# Side-chain swaps in a minibinder against a Chironomus globin

The target is a globin domain-containing protein from Chironomus.

Target sequence: MKLFIILALCIMSANCDLHPITSEEAETLRTLWSQVKHREADILYVIFKENPDIQAHFPAFVGKDLEALRKSLAFAIHSTRIVSFFSKIATLAGDPSNLPASKTLMNELGSSHKSRGIQKEFFNKFRASLDDFMQRQSSWNDNAAAVWNKASDNFYFVLFASLDGNPVN

Starting minibinder sequence: KKMSIEELLEMLLELIIELMRAMESKSSSSSADDVIKEVEEFEDDLNELEDLEMMAENGDGDEDEIKEKVKDMYNRLRRKLEEYQI

Folding the sequences together gives this model.
Amino acid sequence: MKLFIILALCIMSANCDLHPITSEEAETLRTLWSQVKHREADILYVIFKENPDIQAHFPAFVGKDLEALRKSLAFAIHSTRIVSFFSKIATLAGDPSNLPASKTLMNELGSSHKSRGIQKEFFNKFRASLDDFMQRQSSWNDNAAAVWNKASDNFYFVLFASLDGNPVN
Amino acid sequence: KKMSIEELLEMLLELIIELMRAMESKSSSSSADDVIKEVEEFEDDLNELEDLEMMAENGDGDEDEIKEKVKDMYNRLRRKLEEYQI
Repeated sequence: MKLFIILALCIMSANCDLHPITSEEAETLRTLWSQVKHREADILYVIFKENPDIQAHFPAFVGKDLEALRKSLAFAIHSTRIVSFFSKIATLAGDPSNLPASKTLMNELGSSHKSRGIQKEFFNKFRASLDDFMQRQSSWNDNAAAVWNKASDNFYFVLFASLDGNPVN
Repeated sequence: KKMSIEELLEMLLELIIELMRAMESKSSSSSADDVIKEVEEFEDDLNELEDLEMMAENGDGDEDEIKEKVKDMYNRLRRKLEEYQI
């Protein structure tokens, strides 16, 4: 097939290093994130509601009623931790001098979850639910989707490499 | 007026968030070490708050001791925040 090479190159590029994010793309990313980042508990609520098996992996939340949890301080603390991490990554995006710090933070996140035995399938579910939330709750268009997906690919590439014991340098 | 442990812990979370925002708006530093240090300090504050919340929820320790720890942390972070505002 004359088109065989194009598909193979796409697969190979998906296994490469981080995709560059321009300063313009990073501003798009920060604009999208700014529309939702103040709703920490709502974000985690949607993720748990769509993925009860993710909720079950949190010792503080396993077996508890999600509607009651949604209003609890423990839930607010954890949702703040998660969303604030993404906020820092978004702040660092688009400036090459920040790349070592971004990689360090993402590698440390992966290492801490590896030590807990957290599997990639839970992160894939988390990503799917967050992507859907962003589509419904932000100024989503084709450019926004392309930028968000590129940033997410970079983030999960580093995270999954670290989960495999291969931090990205 | 006497505040519950839960009310004190909620005030502490709000203060941690306020401090994080103050640190971010003053961060003109471009060094990777400074950025990582800021993240580590924020994570440490959240970890300390989470430990106190779990102590309160589980009934671990004396209620007055927990309140004293929460007030000590609050005062420490309050003074840190004032340094960013001056």

All structures and outcomes here are computed predictions, not measurements.

## Contacts around target Lys88, Leu73 and Arg81

The first mutant of the binder is E24R/E38Q. Glu24, on helix 1, grazes target Lys88, while Glu38, on helix 2, forms a salt bridge with it. The mutant is predicted to bind worse than the starting design, which remains the current lead. Gln38 loses the bridge, and Arg24 lies near the like charge of target Lys37. Both swaps remove negative charge beside lysines, so either could be responsible.

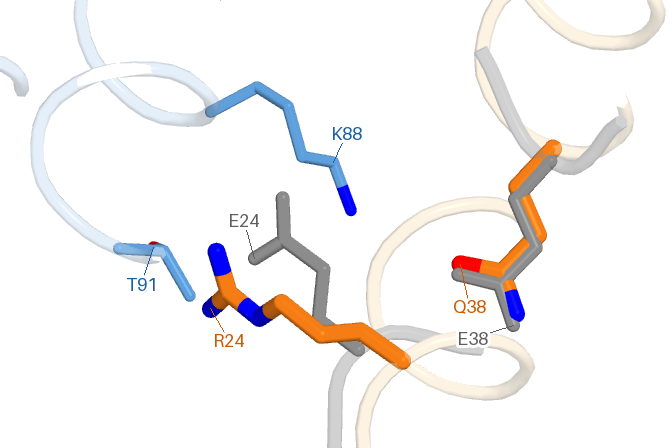
E24R/E38Q, with old side chains in gray, new ones in orange, and target Lys88 and Thr91 in blue. These views use one predicted model apiece and draw its polar contacts as dashes; only those that persist from model to model count as bonds in the text.

E10L/L46V changes Glu10 on helix 1, which rests against target Leu73, and Leu46 on helix 2, which lies along target Arg81. Predicted affinity is lower. Val46 still meets Arg81, but Leu10 only skims Leu73, and binder Leu13 loses its contact there. Looser packing may explain the decline.

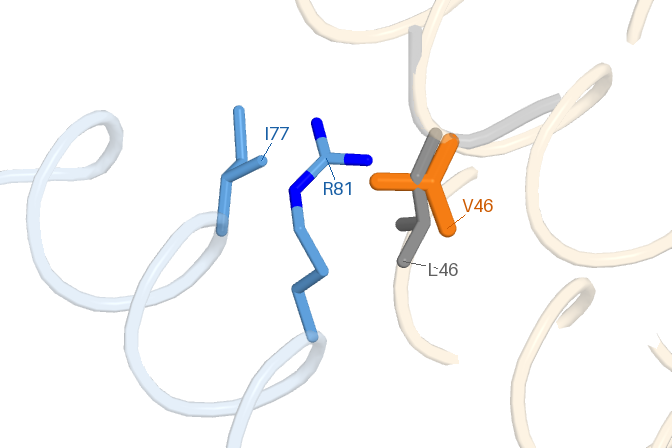
L46V beside target Ile77 and Arg81.

In E24D/N47E, the swaps fall on Glu24, loosely touching target Lys88, and Asn47 on helix 2, hydrogen-bonded to target Arg81. The modelled interaction gets weaker. Glu47 gains a salt bridge to Arg81, but the shorter Asp24 has no lasting contact, and binder Ile17 leaves target Thr80. The new bridge apparently does not offset the other changes.

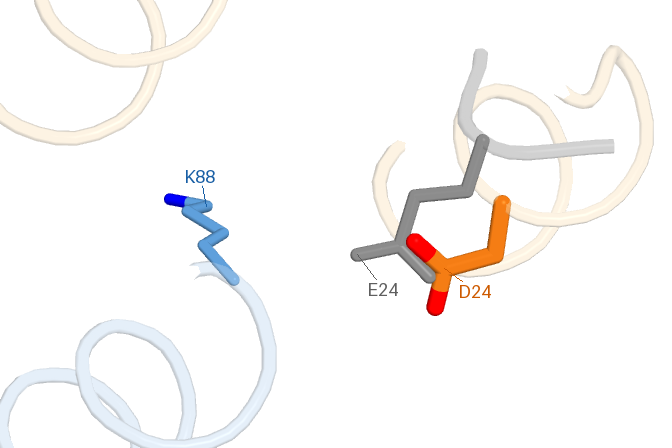
E24D near target Lys88.

L9P/F42M replaces Leu9 on helix 1, which contacts target Leu73, and Phe42 on helix 2, which covers target Ser84. The pair is predicted to impair binding. Both new residues only brush those partners, although contacts appear elsewhere, including a salt bridge from binder Glu24 to target Lys37. Proline may disturb the helix, and flexible methionine may cover the surface less well than an aromatic ring.

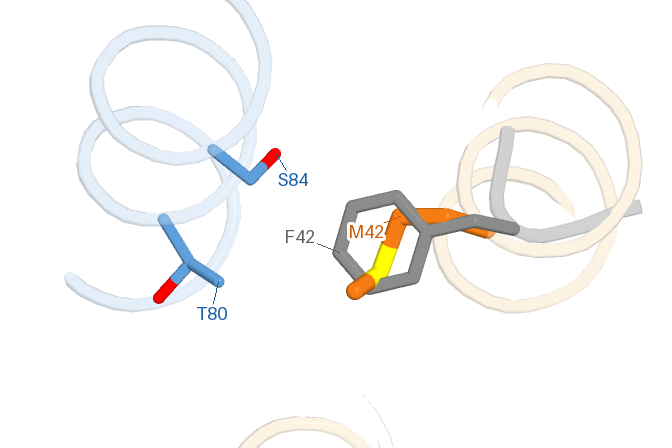
F42M with target Thr80 and Ser84.

L13E/L46I alters Leu13 on helix 1, nestled among target Leu73, Ala76 and Ile77, and Leu46 beside target Arg81. This mutant has lower predicted affinity than the current lead. Ile46 retains Arg81, but Glu13 loses Ala76 and the binder shifts, exchanging several contacts. A carboxylate is probably a poor match for this nonpolar patch, though the branched isoleucine may also contribute.

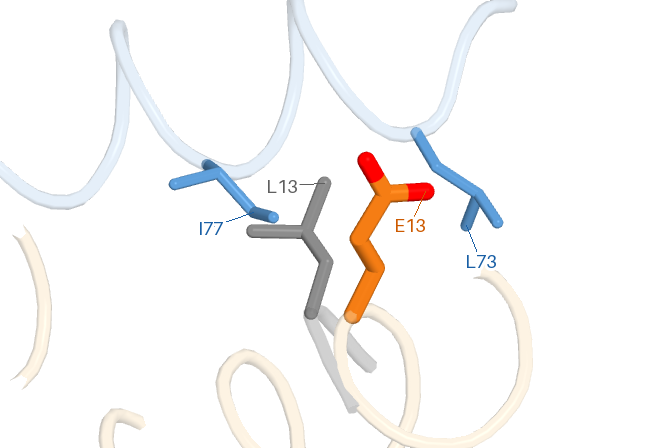
L13E with target Leu73 and Ile77, the old binder superimposed on the new pose.

L9R/V35D replaces Leu9, against target Leu73, and Val35 on helix 2, against target Lys88 and Leu92. The mutant is predicted to bind far worse. It cannot be placed reliably on the target, so no contacts explain the result. One possibility is the cost of stripping water from charged groups at sites that held nonpolar side chains.

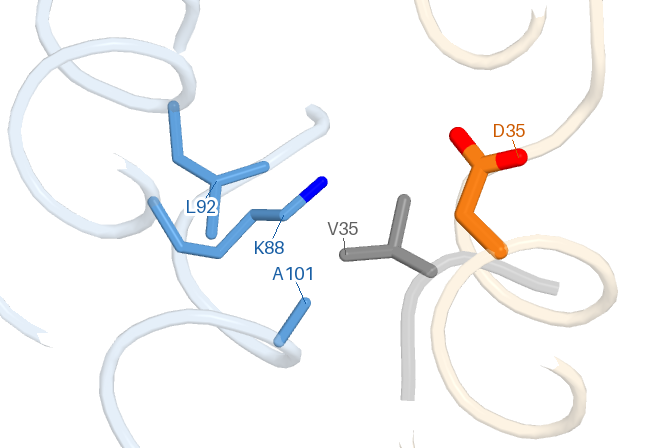
V35D superimposed on the earlier design's pose, with target Lys88, Leu92 and Ala101.

E10D/E50D shortens Glu10, which leans on target Leu73, and Glu50 on helix 2, which forms a salt bridge with target Arg81. The modelled interaction weakens. Asp10 scarcely reaches Leu73, and Asp50 trades the bridge for glancing contact with target Ile77, His78 and Arg81. Since charge is unchanged, lost reach is a likely cause, perhaps with aspartate's lower preference for helices.

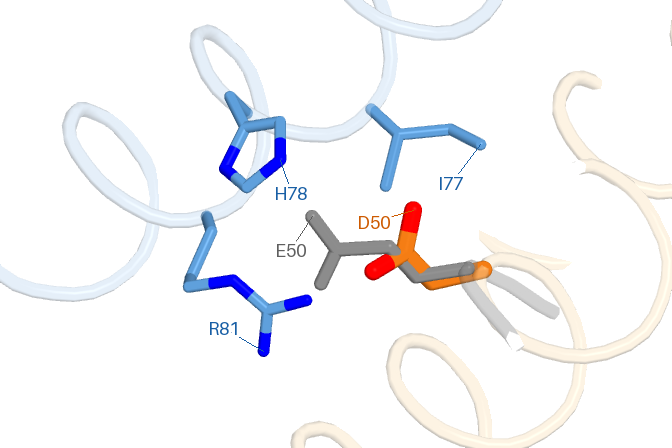
E50D near target Ile77, His78 and Arg81.

L13W/A32I enlarges Leu13, on the patch of target Leu73, Ala76 and Ile77, and Ala32 on helix 2, opposite target Ala101. These swaps are predicted to impair binding. Trp13 keeps the patch and hydrogen-bonds to target Thr80, while Ile32 adds contact with target Pro100. Binder Leu9 leaves Leu73, but the contacts do not clearly explain the result; the extra bulk may fit awkwardly.

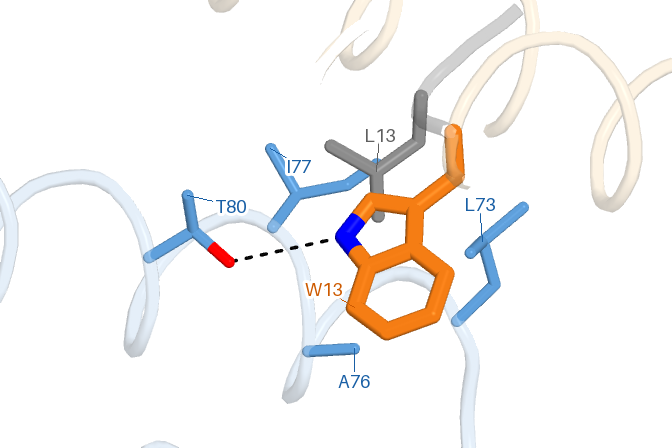
L13W among target Leu73, Ala76, Ile77 and Thr80.

S27H/E53L changes Ser27, a loop residue with no stable target contact, and Glu53 on helix 2, which lies against target Leu73 and Ile77. Predicted affinity is higher, and this mutant becomes the current lead. His27 hydrogen-bonds to target Lys88 and rests on target Thr91, while Leu53 contacts target Leu73 and Ala74. Leucine plausibly suits that nonpolar surface better than glutamate, but either swap could supply the gain.

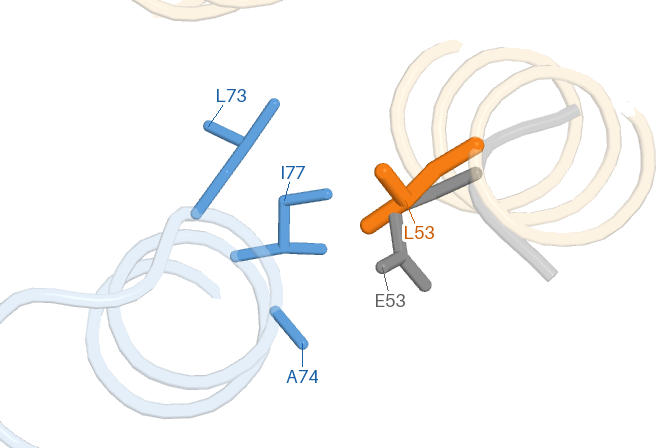
E53L with target Leu73, Ala74 and Ile77.

## Helix 2 opposite target Arg81 to Glu108

V35Q/V39Q replaces valines that both touch target Lys88, with Val35 also meeting target Leu92 and Val39 target Leu105. The mutant is predicted to bind better, so both swaps join S27H/E53L in the current lead. The glutamines preserve that packing and add hydrogen bonds: Gln35 to Lys88, including a backbone bond, and Gln39 to target Ser84. Their methylene groups probably stand in for valine while their neutral amides reach polar partners. Other contacts rearrange: binder Glu24 gains a hydrogen bond to target Ser87, and binder Glu43 loses its salt bridge to target Arg81.

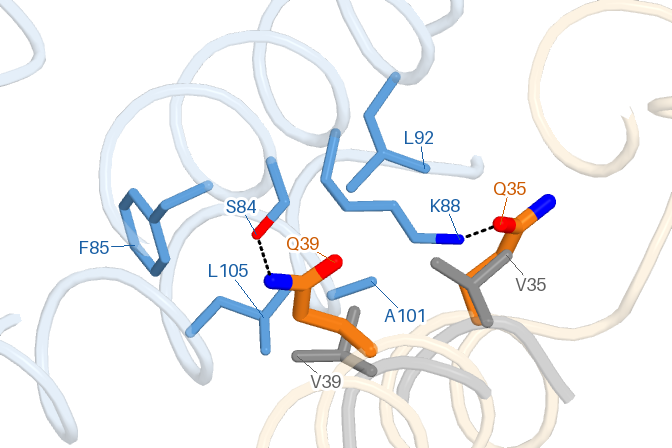
V35Q/V39Q with target Ser84, Phe85, Lys88, Leu92, Ala101 and Leu105.

E43F/D51R swaps Glu43, now only grazing target Phe85, and Asp51, which has no regular partner on the target. Predicted affinity is about the same, and neither swap is kept. Phe43 settles against target Arg81 and Phe85, while Arg51 stays out of contact. At target Thr80, binder Ile17 takes over from Met20, so gains and losses may balance.

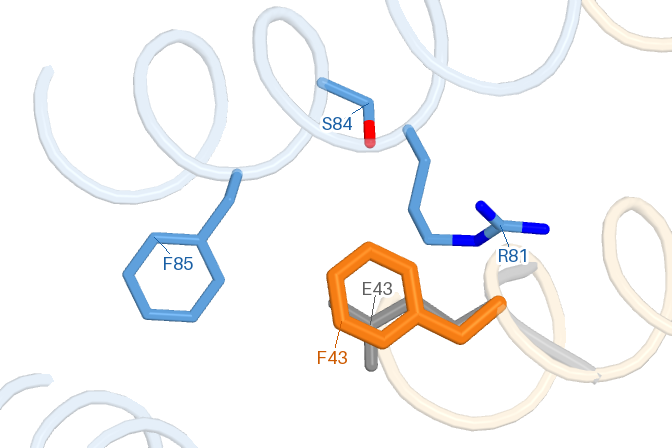
E43F beside target Arg81, Ser84 and Phe85.

N47D/Y84V changes Asn47, hydrogen-bonded to target Arg81, and binder Tyr84, outside the interface on helix 3. The modelled interaction is essentially unchanged, and the current lead stands. Asp47 forms a salt bridge with Arg81, and Val84 finds no partner. Competition from water may leave this bridge worth little more than the hydrogen bond it replaces.

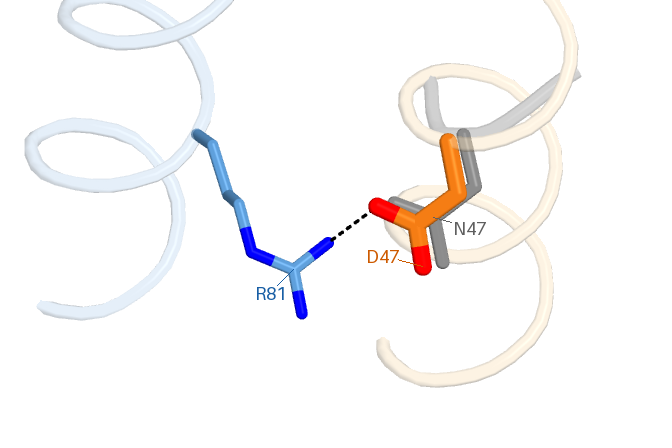
N47D facing target Arg81.

E40H/E43F replaces binder Glu40, close to the like charge of target Glu108, and Glu43, at the edge of target Phe85. The mutant is predicted to bind about as well as the current lead and is not retained. His40 hydrogen-bonds to Glu108, and Phe43 again meets target Arg81 and Phe85. Any relief of repulsion may be offset by losses elsewhere, including the bond from binder Glu24 to target Ser87.

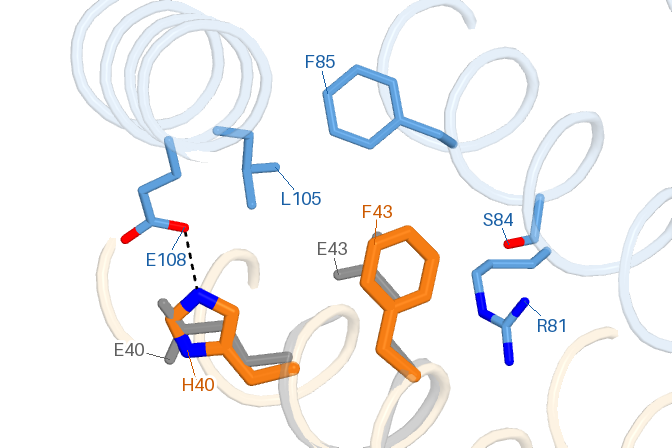
E40H/E43F with target Arg81, Ser84, Phe85, Leu105 and Glu108.

E43F/K67R pairs the same swap near target Phe85 with one at Lys67, which sits on helix 3 without a steady partner. Predicted binding holds level, leaving the current lead in place. Phe43 repeats its packing, and Arg67 remains outside the interface. Similar results with different companion swaps suggest that the ring at position 43 brings little net benefit.

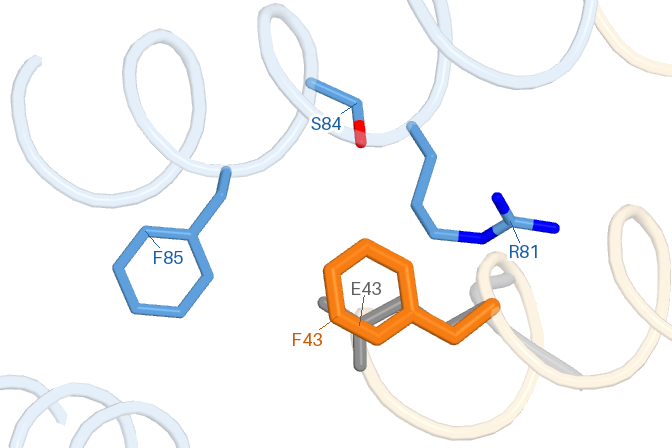
E43F with target Arg81, Ser84 and Phe85.

## Helix 1, the adjoining loop and their helix 2 neighbours

H27L/Q35L changes His27, which no longer holds a stable target contact in the current lead, and Gln35, which hydrogen-bonds to target Lys88 and lies against it and Leu92. The modelled interaction gets weaker. Leu27 contacts target Thr91, but Leu35 only skims its surroundings, and binder Glu38 loses its salt bridge to Lys88. Loss of the polar contacts around this lysine is the likeliest cause, though the swaps are not tested separately.

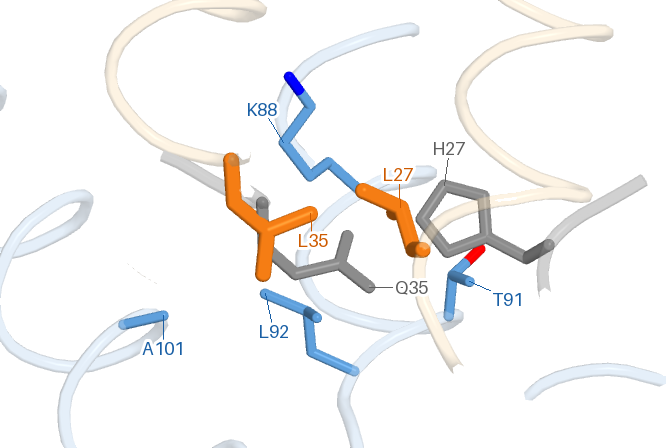
H27L/Q35L near target Lys88, Thr91, Leu92 and Ala101.

E24R/L46A replaces Glu24, now salt-bridged to target Lys37 and hydrogen-bonded to target Ser87, and Leu46, which spans target Ile77, Thr80 and Arg81. Predicted affinity is far lower. Arg24 keeps a bond to Ser87 and gains a salt bridge to target Glu40, but brings positive charge beside Lys37. Ala46 retains only Arg81. Repulsion and the loss of central packing could both contribute.

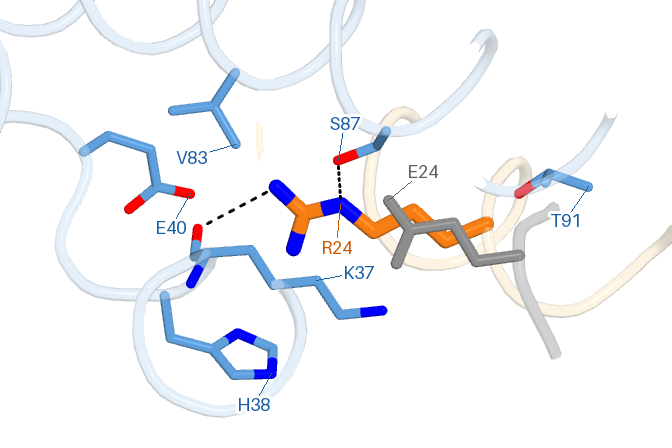
E24R among target Lys37, His38, Glu40, Val83, Ser87 and Thr91.

E10L/I17V alters Glu10, which now just brushes target Leu73, and Ile17, in light contact with target Glu40 and Thr80. The modelled interaction stays much the same, and the swaps are not kept. Leu10 and Val17 make similarly faint contacts, suggesting that these positions contribute little in the current lead.

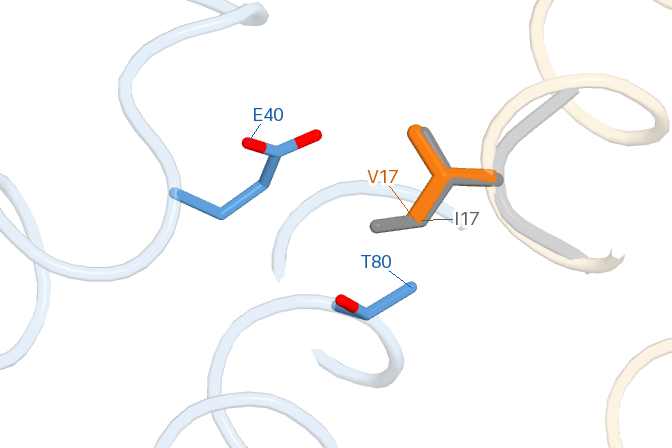
I17V near target Glu40 and Thr80.

## The whole interface

The best design overall carries S27H/V35Q/V39Q/E53L. It is predicted to bind better than the starting design, and its interface is modelled with confidence.

Final sequence: KKMSIEELLEMLLELIIELMRAMESKHSSSSADDQIKEQEEFEDDLNELEDLLMMAENGDGDEDEIKEKVKDMYNRLRRKLEEYQI

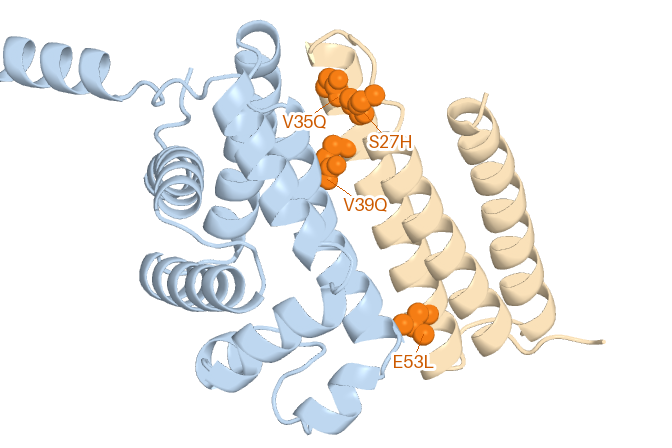
The final complex, with the target in pale blue, the binder in pale orange and the side chains of S27H/V35Q/V39Q/E53L as orange spheres.

Because every mutant combines two swaps, preferences at single positions are inferences. The predictions favor medium-sized nonpolar side chains along the target helix from Leu73 to Ser84, supplied by binder Leu13, Met20, Phe42, Leu46, Leu49 and Leu53. Around target Ser84 and Lys88, they favor glutamines at binder positions 35 and 39, which can both pack and hydrogen-bond. Binder glutamates at 24, 38 and 50 provide the charge and reach to pair with target Lys37, Lys88 and Arg81, respectively.

The predictions disfavor mutants that shorten, neutralize or reverse those glutamates, replace Leu46 with smaller or beta-branched residues, or exchange Phe42 for methionine. They also argue against proline or arginine at binder position 9, glutamate or tryptophan at 13, and aspartate or leucine at 35. New contacts at 40, 43 and 47 bring no clear predicted gain, so the favored approach is to preserve the nonpolar packing and the glutamate salt bridges while adding hydrogen bonds through uncharged side chains that still pack.